Scientist: The target is a phage gp6-like head-tail connector protein from Bacillota: MLTIEEVKQYLHLDSDAEDDYLRILILLAGEMCENYTRLAMPDELPESYKQAMLVCIGYFFEQRDGTKNGVPSIFYTLLRPYRKAAF
The starting antibody Fv is: VH: QVQLVQSGAEVKKPGASVKVSCKASGYDILSYVLTWVRQAPGQGLEWMGWIIPYNGMTNYAQRLQGRVTMTTDTSTSTAYMELRSLRSDDTAVYYCARGLDLEDVKDGGQLDPWGQGTLVTVSS VL: DIQMTQSPSSLSASVGDRVTITCRASQSISKRLNWYQQKPGKAPKLLISAASTLQSGVPSRFSGSGSGTDFTLTISSLQPDDFATYYCQQASLLSQTFGQGTKLEIK

A model of the two together, with the target as the first chain:
């Protein structure tokens, strides 16, 4: 599980002012990962999976307009090894 | 008593815009996601998107991207949904509903309560 | 987007019957599924959250089950007040999708 402290470290945040928002972004990033991989999030996250979540959170933290098309392409690259085939 | 009260019915011509209001009372609007759902006459429910009133973050249904804007005025505890470039198939009842609790993100994302609905009719 | 397939689309039943309505998601949604009841001219009413959690004030004859892709709403002994349209909703933050609805009518 990605912790809020790991997210704050990634975003260089040093206060709790955004904590409720960051919890939403963690949940949203997890859903992005599950949608792409077509699998439930693993109980223990591989480092590349965690990095994909952090990339996604950083993008949403900067972008408030609801656009999903701009998620950095590295997100997909980091998750591709975990992706189940679509049928 | 938690309550969402919406603005009244509207009649619009194709190409116009509509802005529906949703006034919250009985709870802190900053603590919850606010969601918009519509229902065409005789049809099912269609999710339109949500807004986090706390910071203005939005997420819109892909089919409405580019035509919808959701905003809030936190000083009046009022949410707004604007739909532009209206077409006849935008005729629907528009609902606001209180969504995810920001302090308990383990919720199932349930919508409760709902506003009373706002009929928007788009006709020539 | 996650597709929600609800069945049946309509159902006729008698008071006292056991009724089962199903929803299938096109991919796993874990337990992020809610059930709503809607009567004509009214906003939907939340019955069940998180697949199986009965909401306060909802009669115990309503129950929900399922996880992953297959979910059911069950009314154990149908009452006159239960004739309505029922919707499932997958409740993810990325995209929320409702089933097309099940109209439950008196036989």
């Amino acid at each position: 599980m990605l912790t809020i402290e790991e997210v704050k470290q990634y975003l260089h945040l040093d206060s709790d002012a955004e904590d409720d928002y960051l919890r939403i972004l963690i949940l949203l990033a997890g859903e992005m990962c599950e949608n792409y991989t077509r699998l439930a999030m693993p109980d223990e996250l591989p480092e590349s999976y965690k990095q994909a979540m952090l990339v996604c959170i950083g993008y949403f933290f900067e972008q408030r307009d609801g656009t999903k098309n701009g998620v950095p392409s590295i997100f997909y690259t980091l998750l591709r090894p975990y992706r189940k085939a679509a049928f | 008593q938690v309550q969402l009260v919406q603005s009244g019915a509207e009649v619009k011509k194709p190409g116009a815009s509509v802005k529906v209001s949703c006034k919250a009372s009985g709870y802190d609007i900053l603590s919850y996601v606010l969601t918009w759902v519509r229902q065409a006459p005789g049809q099912g429910l269609e999710w339109m998107g949500w807004i986090i009133p706390y910071n203005g973050m939005t997420n819109y249904a892909q089919r409405l991207q580019g035509r919808v804007t959701m905003t809030t005025d936190t000083s009046t505890s009022t949410a707004y949904m604007e739909l532009r470039s209206l077409r006849s198939d935008d005729t629907a009842v528009y609902y606001c509903a209180r969504g995810l609790d920001l302090e308990d993100v383990k919720d199932g994302g349930q919508l409760d309560p709902w506003g009373q609905g706002t009929l928007v009719t788009v006709s020539s | 987007d996650i597709q929600m397939t609800q069945s049946p689309s309509s159902l006729s039943a008698s008071v006292g019957d056991r009724v089962t309505i199903t929803c299938r998601a096109s991919q796993s949604i874990s337990k992020r599924l809610n059930w709503y009841q809607q009567k004509p001219g009214k906003a939907p009413k939340l019955l069940i959250s998180a697949a199986s959690t009965l909401q306060s004030g909802v009669p115990s004859r309503f129950s929900g089950s399922g996880s992953g892709t297959d979910f059911t709403l069950t009314i154990s002994s149908l009452q006159p007040d239960d004739f309505a349209t029922y919707y499932c909703q997958q409740a993810s933050l990325l995209s929320q999708t409702f089933g097309q609805g099940t109209k439950l009518e008196i036989k």
Where do they meet?

Colleague: On a mostly helical surface, with Y21, I24, L27 and L28 flanked by acidic E18, D20, E31 and E34, beside a loop carrying R64. Target residues have no prefix; H: and L: mark the antibody's heavy and light chains, each numbered sequentially. Every structure and binding outcome here is computed, not measured.

Scientist: What does H:N55->P/L:S30->R do? H:N55 in CDR-H2 rests on Y21, while L:S30 in CDR-L1 has no stable contact.

Colleague: Computed binding goes up, making this the current lead. The proline touches Y21 and R64, and the arginine forms a salt bridge with E34. Loop stiffening or charge pairing could be responsible.

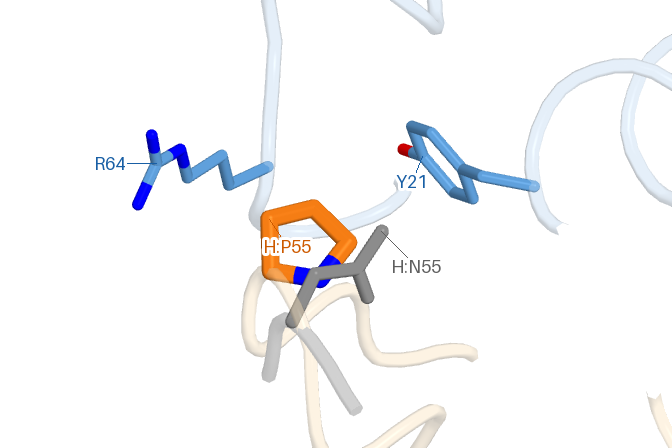
H:N55->P near Y21 and R64, with the old side chain gray, the new one orange and target residues blue. Here and below, any dashes link polar atoms that lie close in one sampled model; the text goes by what most predictions agree on, which may be fewer bonds.

Scientist: And H:P55->Y/H:G56->A? The proline contacts Y21 and R64; the glycine grazes R64.

Colleague: Predicted binding is essentially unchanged, so the lead stays. Tyrosine reaches D20, Y21 and I24 and makes a backbone hydrogen bond to R64, but H:Y54 loses its bond to E18. Gains and losses may cancel.

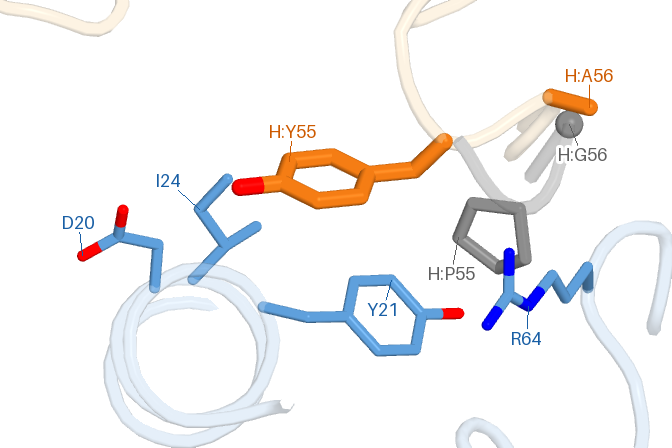
H:P55->Y/H:G56->A with D20, Y21, I24 and R64.

Scientist: What about H:P55->N/H:M57->L? Next to the proline's patch, the methionine lies against Y21, L25, F60 and R64.

Colleague: The pair is predicted to impair binding. Asparagine hardly reaches the target, leucine touches only D65, and H:T58 loses its backbone bonds to R64 and G66. CDR-H2 seems to loosen its hold.

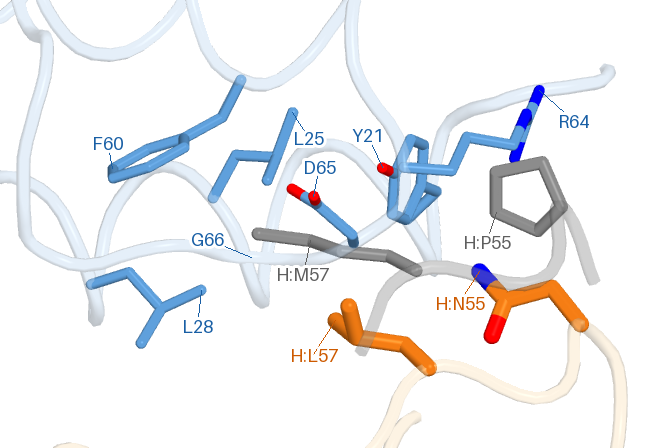
H:P55->N/H:M57->L with Y21, L25, F60, R64 and D65.

Scientist: Take H:M57->Y/L:L93->W. Besides that methionine, it replaces a CDR-L3 leucine that sits on L27 and L28 and bonds to E31 through its backbone.

Colleague: Computed binding drops sharply, and no reliable bound arrangement emerges. Either ring might be too bulky, but there are no contacts to judge by.

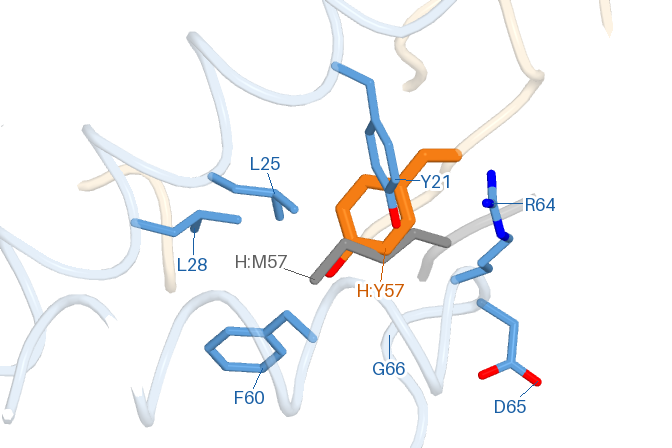
H:M57->Y with Y21, L25, F60 and R64.

Scientist: How does H:P55->I/L:R30->N fare? The proline meets Y21 and R64, and the arginine pairs with E34.

Colleague: Predicted binding is weaker. Isoleucine keeps both contacts, but asparagine cannot form the salt bridge, and the L:R32 bridge to E31 and H:Y54 bond to E18 also disappear. Lost charge pairing plausibly contributes.

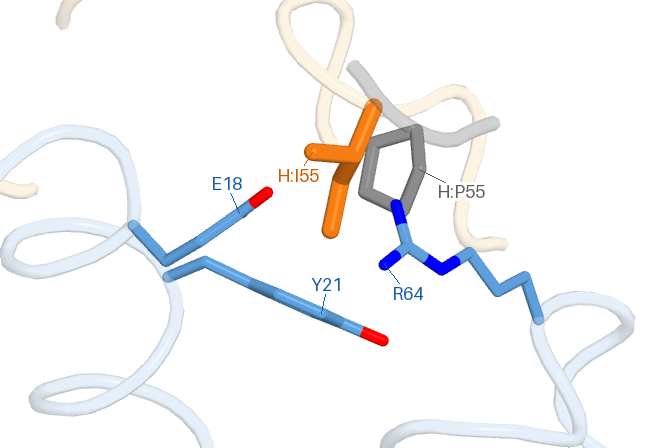
H:P55->I with E18, Y21 and R64.

Scientist: Consider H:G56->P/H:L102->H. The glycine skims R64, and the CDR-H3 leucine leans on I24.

Colleague: This design is predicted to diminish binding. Histidine touches D20 and I24, and proline still only skims R64, while H:Y54 loses its bond to E18. Consecutive prolines may strain the loop, or histidine may suit nonpolar I24 less well.

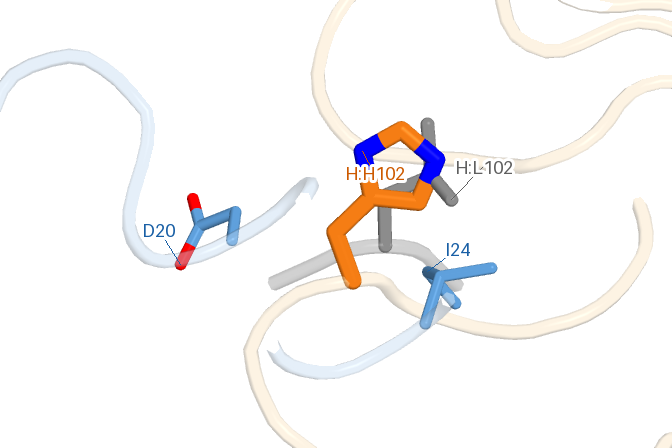
H:L102->H with D20 and I24.

Scientist: What happens with H:E103->K? That CDR-H3 glutamate sits close to D20, another acid.

Colleague: The swap is predicted to boost binding and joins the current lead. Lysine forms a salt bridge with D20, probably turning repulsion into attraction. H:L102 also reaches D20, and the backbone bond to R64 shifts from H:T58 to H:M57.

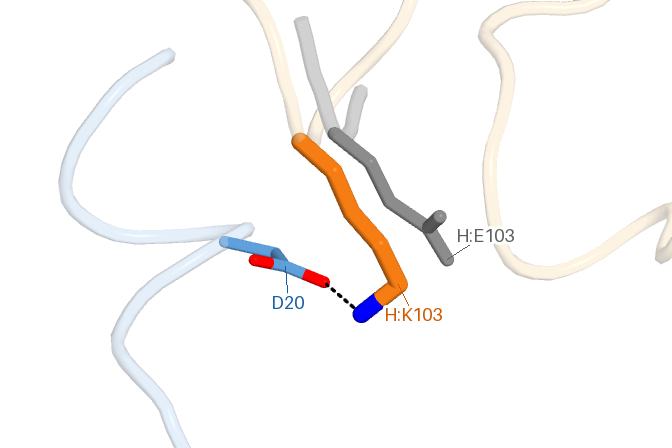
H:E103->K with D20.

Scientist: And H:K103->I/L:L93->P? The lysine pairs with D20; the leucine contacts L27, L28 and E31.

Colleague: Predicted binding is much weaker, with no trustworthy model of the complex. Isoleucine has no charge for D20, and proline lacks the backbone NH that may bond to E31. Either could matter.

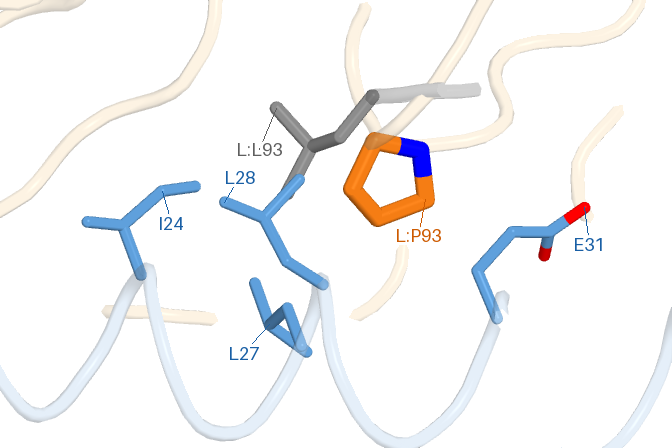
L:L93->P with I24, L27, L28 and E31.

Scientist: What about H:M57->L alone? Methionine now touches Y21, L25 and F60, with that backbone bond to R64.

Colleague: Computed binding goes down. Leucine retains only Y21, suggesting that a shorter, branched side chain cannot reach as far toward F60.

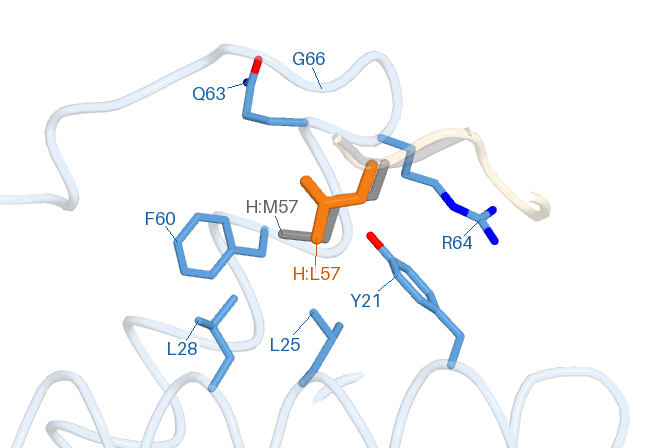
H:M57->L with Y21, L25, F60 and R64.

Scientist: How about H:Y54->E? This CDR-H2 tyrosine lies against E18 and hydrogen bonds to it and to R64.

Colleague: That swap is predicted to impair binding. Glutamate finds no lasting partner, probably because E18 repels it.

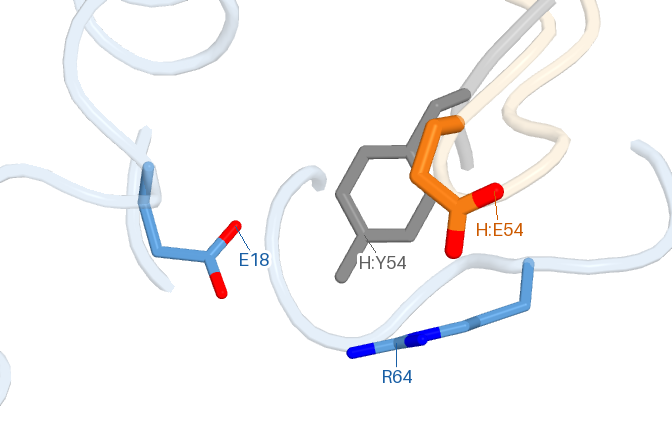
H:Y54->E with E18 and R64.

Scientist: And H:P55->N by itself, replacing the proline that touches Y21 and R64?

Colleague: Predicted binding is weaker. Asparagine keeps only Y21, and H:I52 loses I24. So proline is favored over the original residue here, perhaps because it steadies the loop.

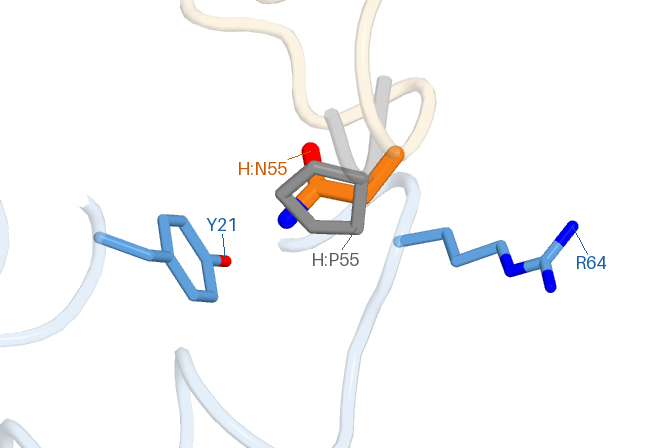
H:P55->N with Y21 and R64.

Scientist: Take H:L100->F/L:L93->Y. The CDR-H3 leucine rests on I24, and the CDR-L3 leucine on L27, L28 and E31.

Colleague: Computed binding falls. Tyrosine preserves the leucine's contacts, including the E31 backbone bond, whereas phenylalanine loses I24. That points toward the heavy-chain swap without isolating it.

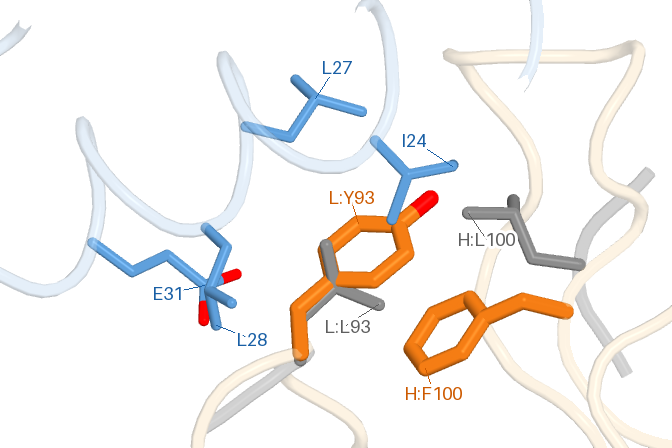
H:L100->F/L:L93->Y with I24, L27, L28 and E31.

Scientist: What does H:I52->L/H:Y54->F do? The CDR-H2 isoleucine covers Y21 and I24, and the tyrosine bonds to E18 and R64.

Colleague: Predicted binding stays about level, and the lead is retained. Leucine covers the same residues, while phenylalanine merely brushes A17. The tyrosine's hydrogen bonds appear dispensable, at least in this pairing.

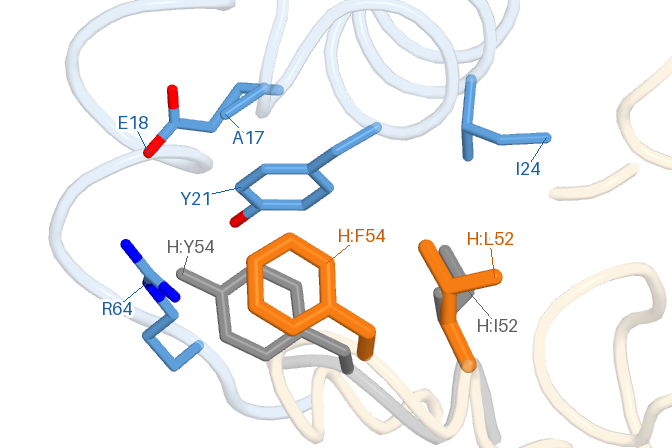
H:I52->L/H:Y54->F with A17, E18, Y21, I24 and R64.

Scientist: And H:M57->R/H:L100->I? Methionine contacts Y21, L25, F60 and R64, and leucine contacts I24.

Colleague: Together they are predicted to improve binding, and become the current lead. Arginine lies along Y21, F60 and G66, while isoleucine only grazes I24 and L27. L:S92 gains a hydrogen bond to E31, and L:L93 reaches I24. Arginine's long, flexible chain may fit as methionine's does, but neither swap can be credited alone.

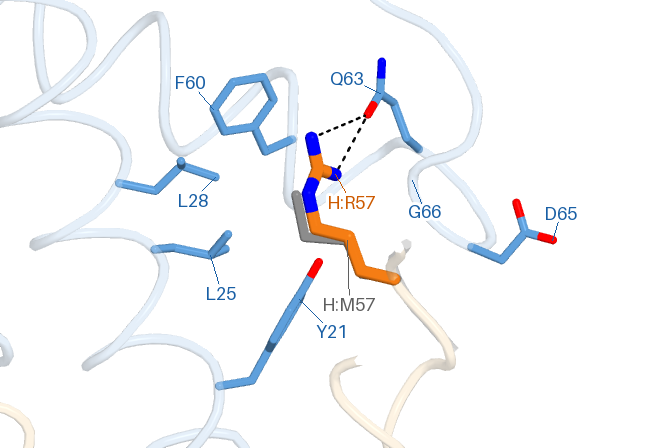
H:M57->R with Y21, L25, F60 and G66.

Scientist: What of H:P55->N/H:L102->F? The proline sits on Y21, the leucine on D20 and I24.

Colleague: Computed binding goes down steeply. Phenylalanine keeps both contacts, but asparagine scarcely meets the target, H:Y54 shifts from E18 to D20 and Y21, and H:R57 loses F60. Removing proline probably unsettles CDR-H2 again, and the ring may add to the cost.

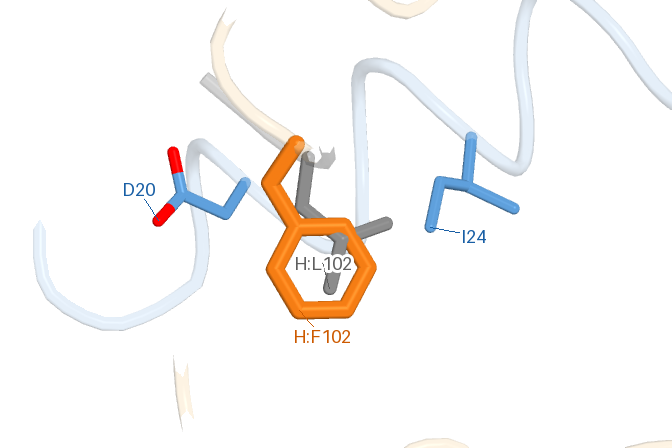
H:L102->F with D20 and I24.

Scientist: And H:S31->L/H:L102->F? The CDR-H1 serine has no consistent partner, and the leucine again touches D20 and I24.

Colleague: The design is predicted to diminish binding. The new leucine only brushes D20, and phenylalanine keeps the old contacts, while L:L93 loses I24. Crowding around I24 is possible, but the contacts explain little.

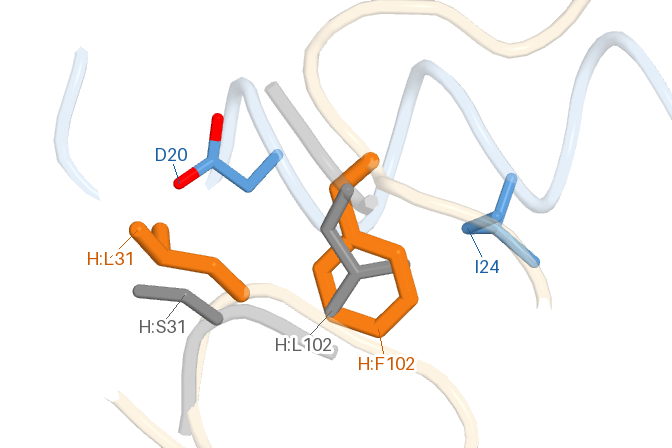
H:S31->L/H:L102->F with D20 and I24.

Scientist: Which design comes out best overall?

Colleague: The one carrying H:N55->P/H:M57->R/H:L100->I/H:E103->K/L:S30->R. Its predicted binding is much stronger than the starting antibody's, with moderate confidence in the modelled interface.
Its sequence is: VH: QVQLVQSGAEVKKPGASVKVSCKASGYDILSYVLTWVRQAPGQGLEWMGWIIPYPGRTNYAQRLQGRVTMTTDTSTSTAYMELRSLRSDDTAVYYCARGIDLKDVKDGGQLDPWGQGTLVTVSS VL: DIQMTQSPSSLSASVGDRVTITCRASQSIRKRLNWYQQKPGKAPKLLISAASTLQSGVPSRFSGSGSGTDFTLTISSLQPDDFATYYCQQASLLSQTFGQGTKLEIK

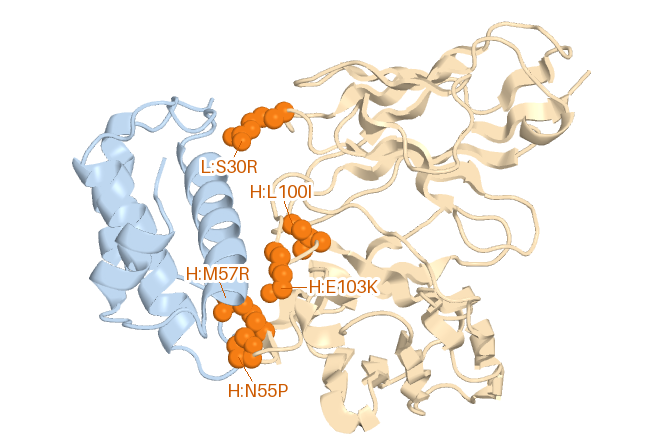
The whole final complex, with the target pale blue, the antibody pale orange and side chains that differ from the start as orange spheres.

Scientist: So what does this target want from a binder?

Colleague: The predictions favor positive charges facing its acids, most clearly lysine at H:103 for D20, with arginines at L:30 and L:32 for E34 and E31. Between those acids, they favor medium-sized nonpolar side chains: H:I52 and H:L102 on I24, and L:L93 and L:L94 on L28, both with backbone bonds to E31. Around Y21, they favor proline at H:55, an uncharged ring at H:54, and a long, flexible side chain at H:57 that reaches F60.

They disfavor acids facing E18 or D20, asparagine at H:55 and leucine at H:57. Rings at H:57, H:100 or H:102, and replacements for L:L93, also accompany weaker predicted binding, though always alongside another swap, so those warnings are less certain.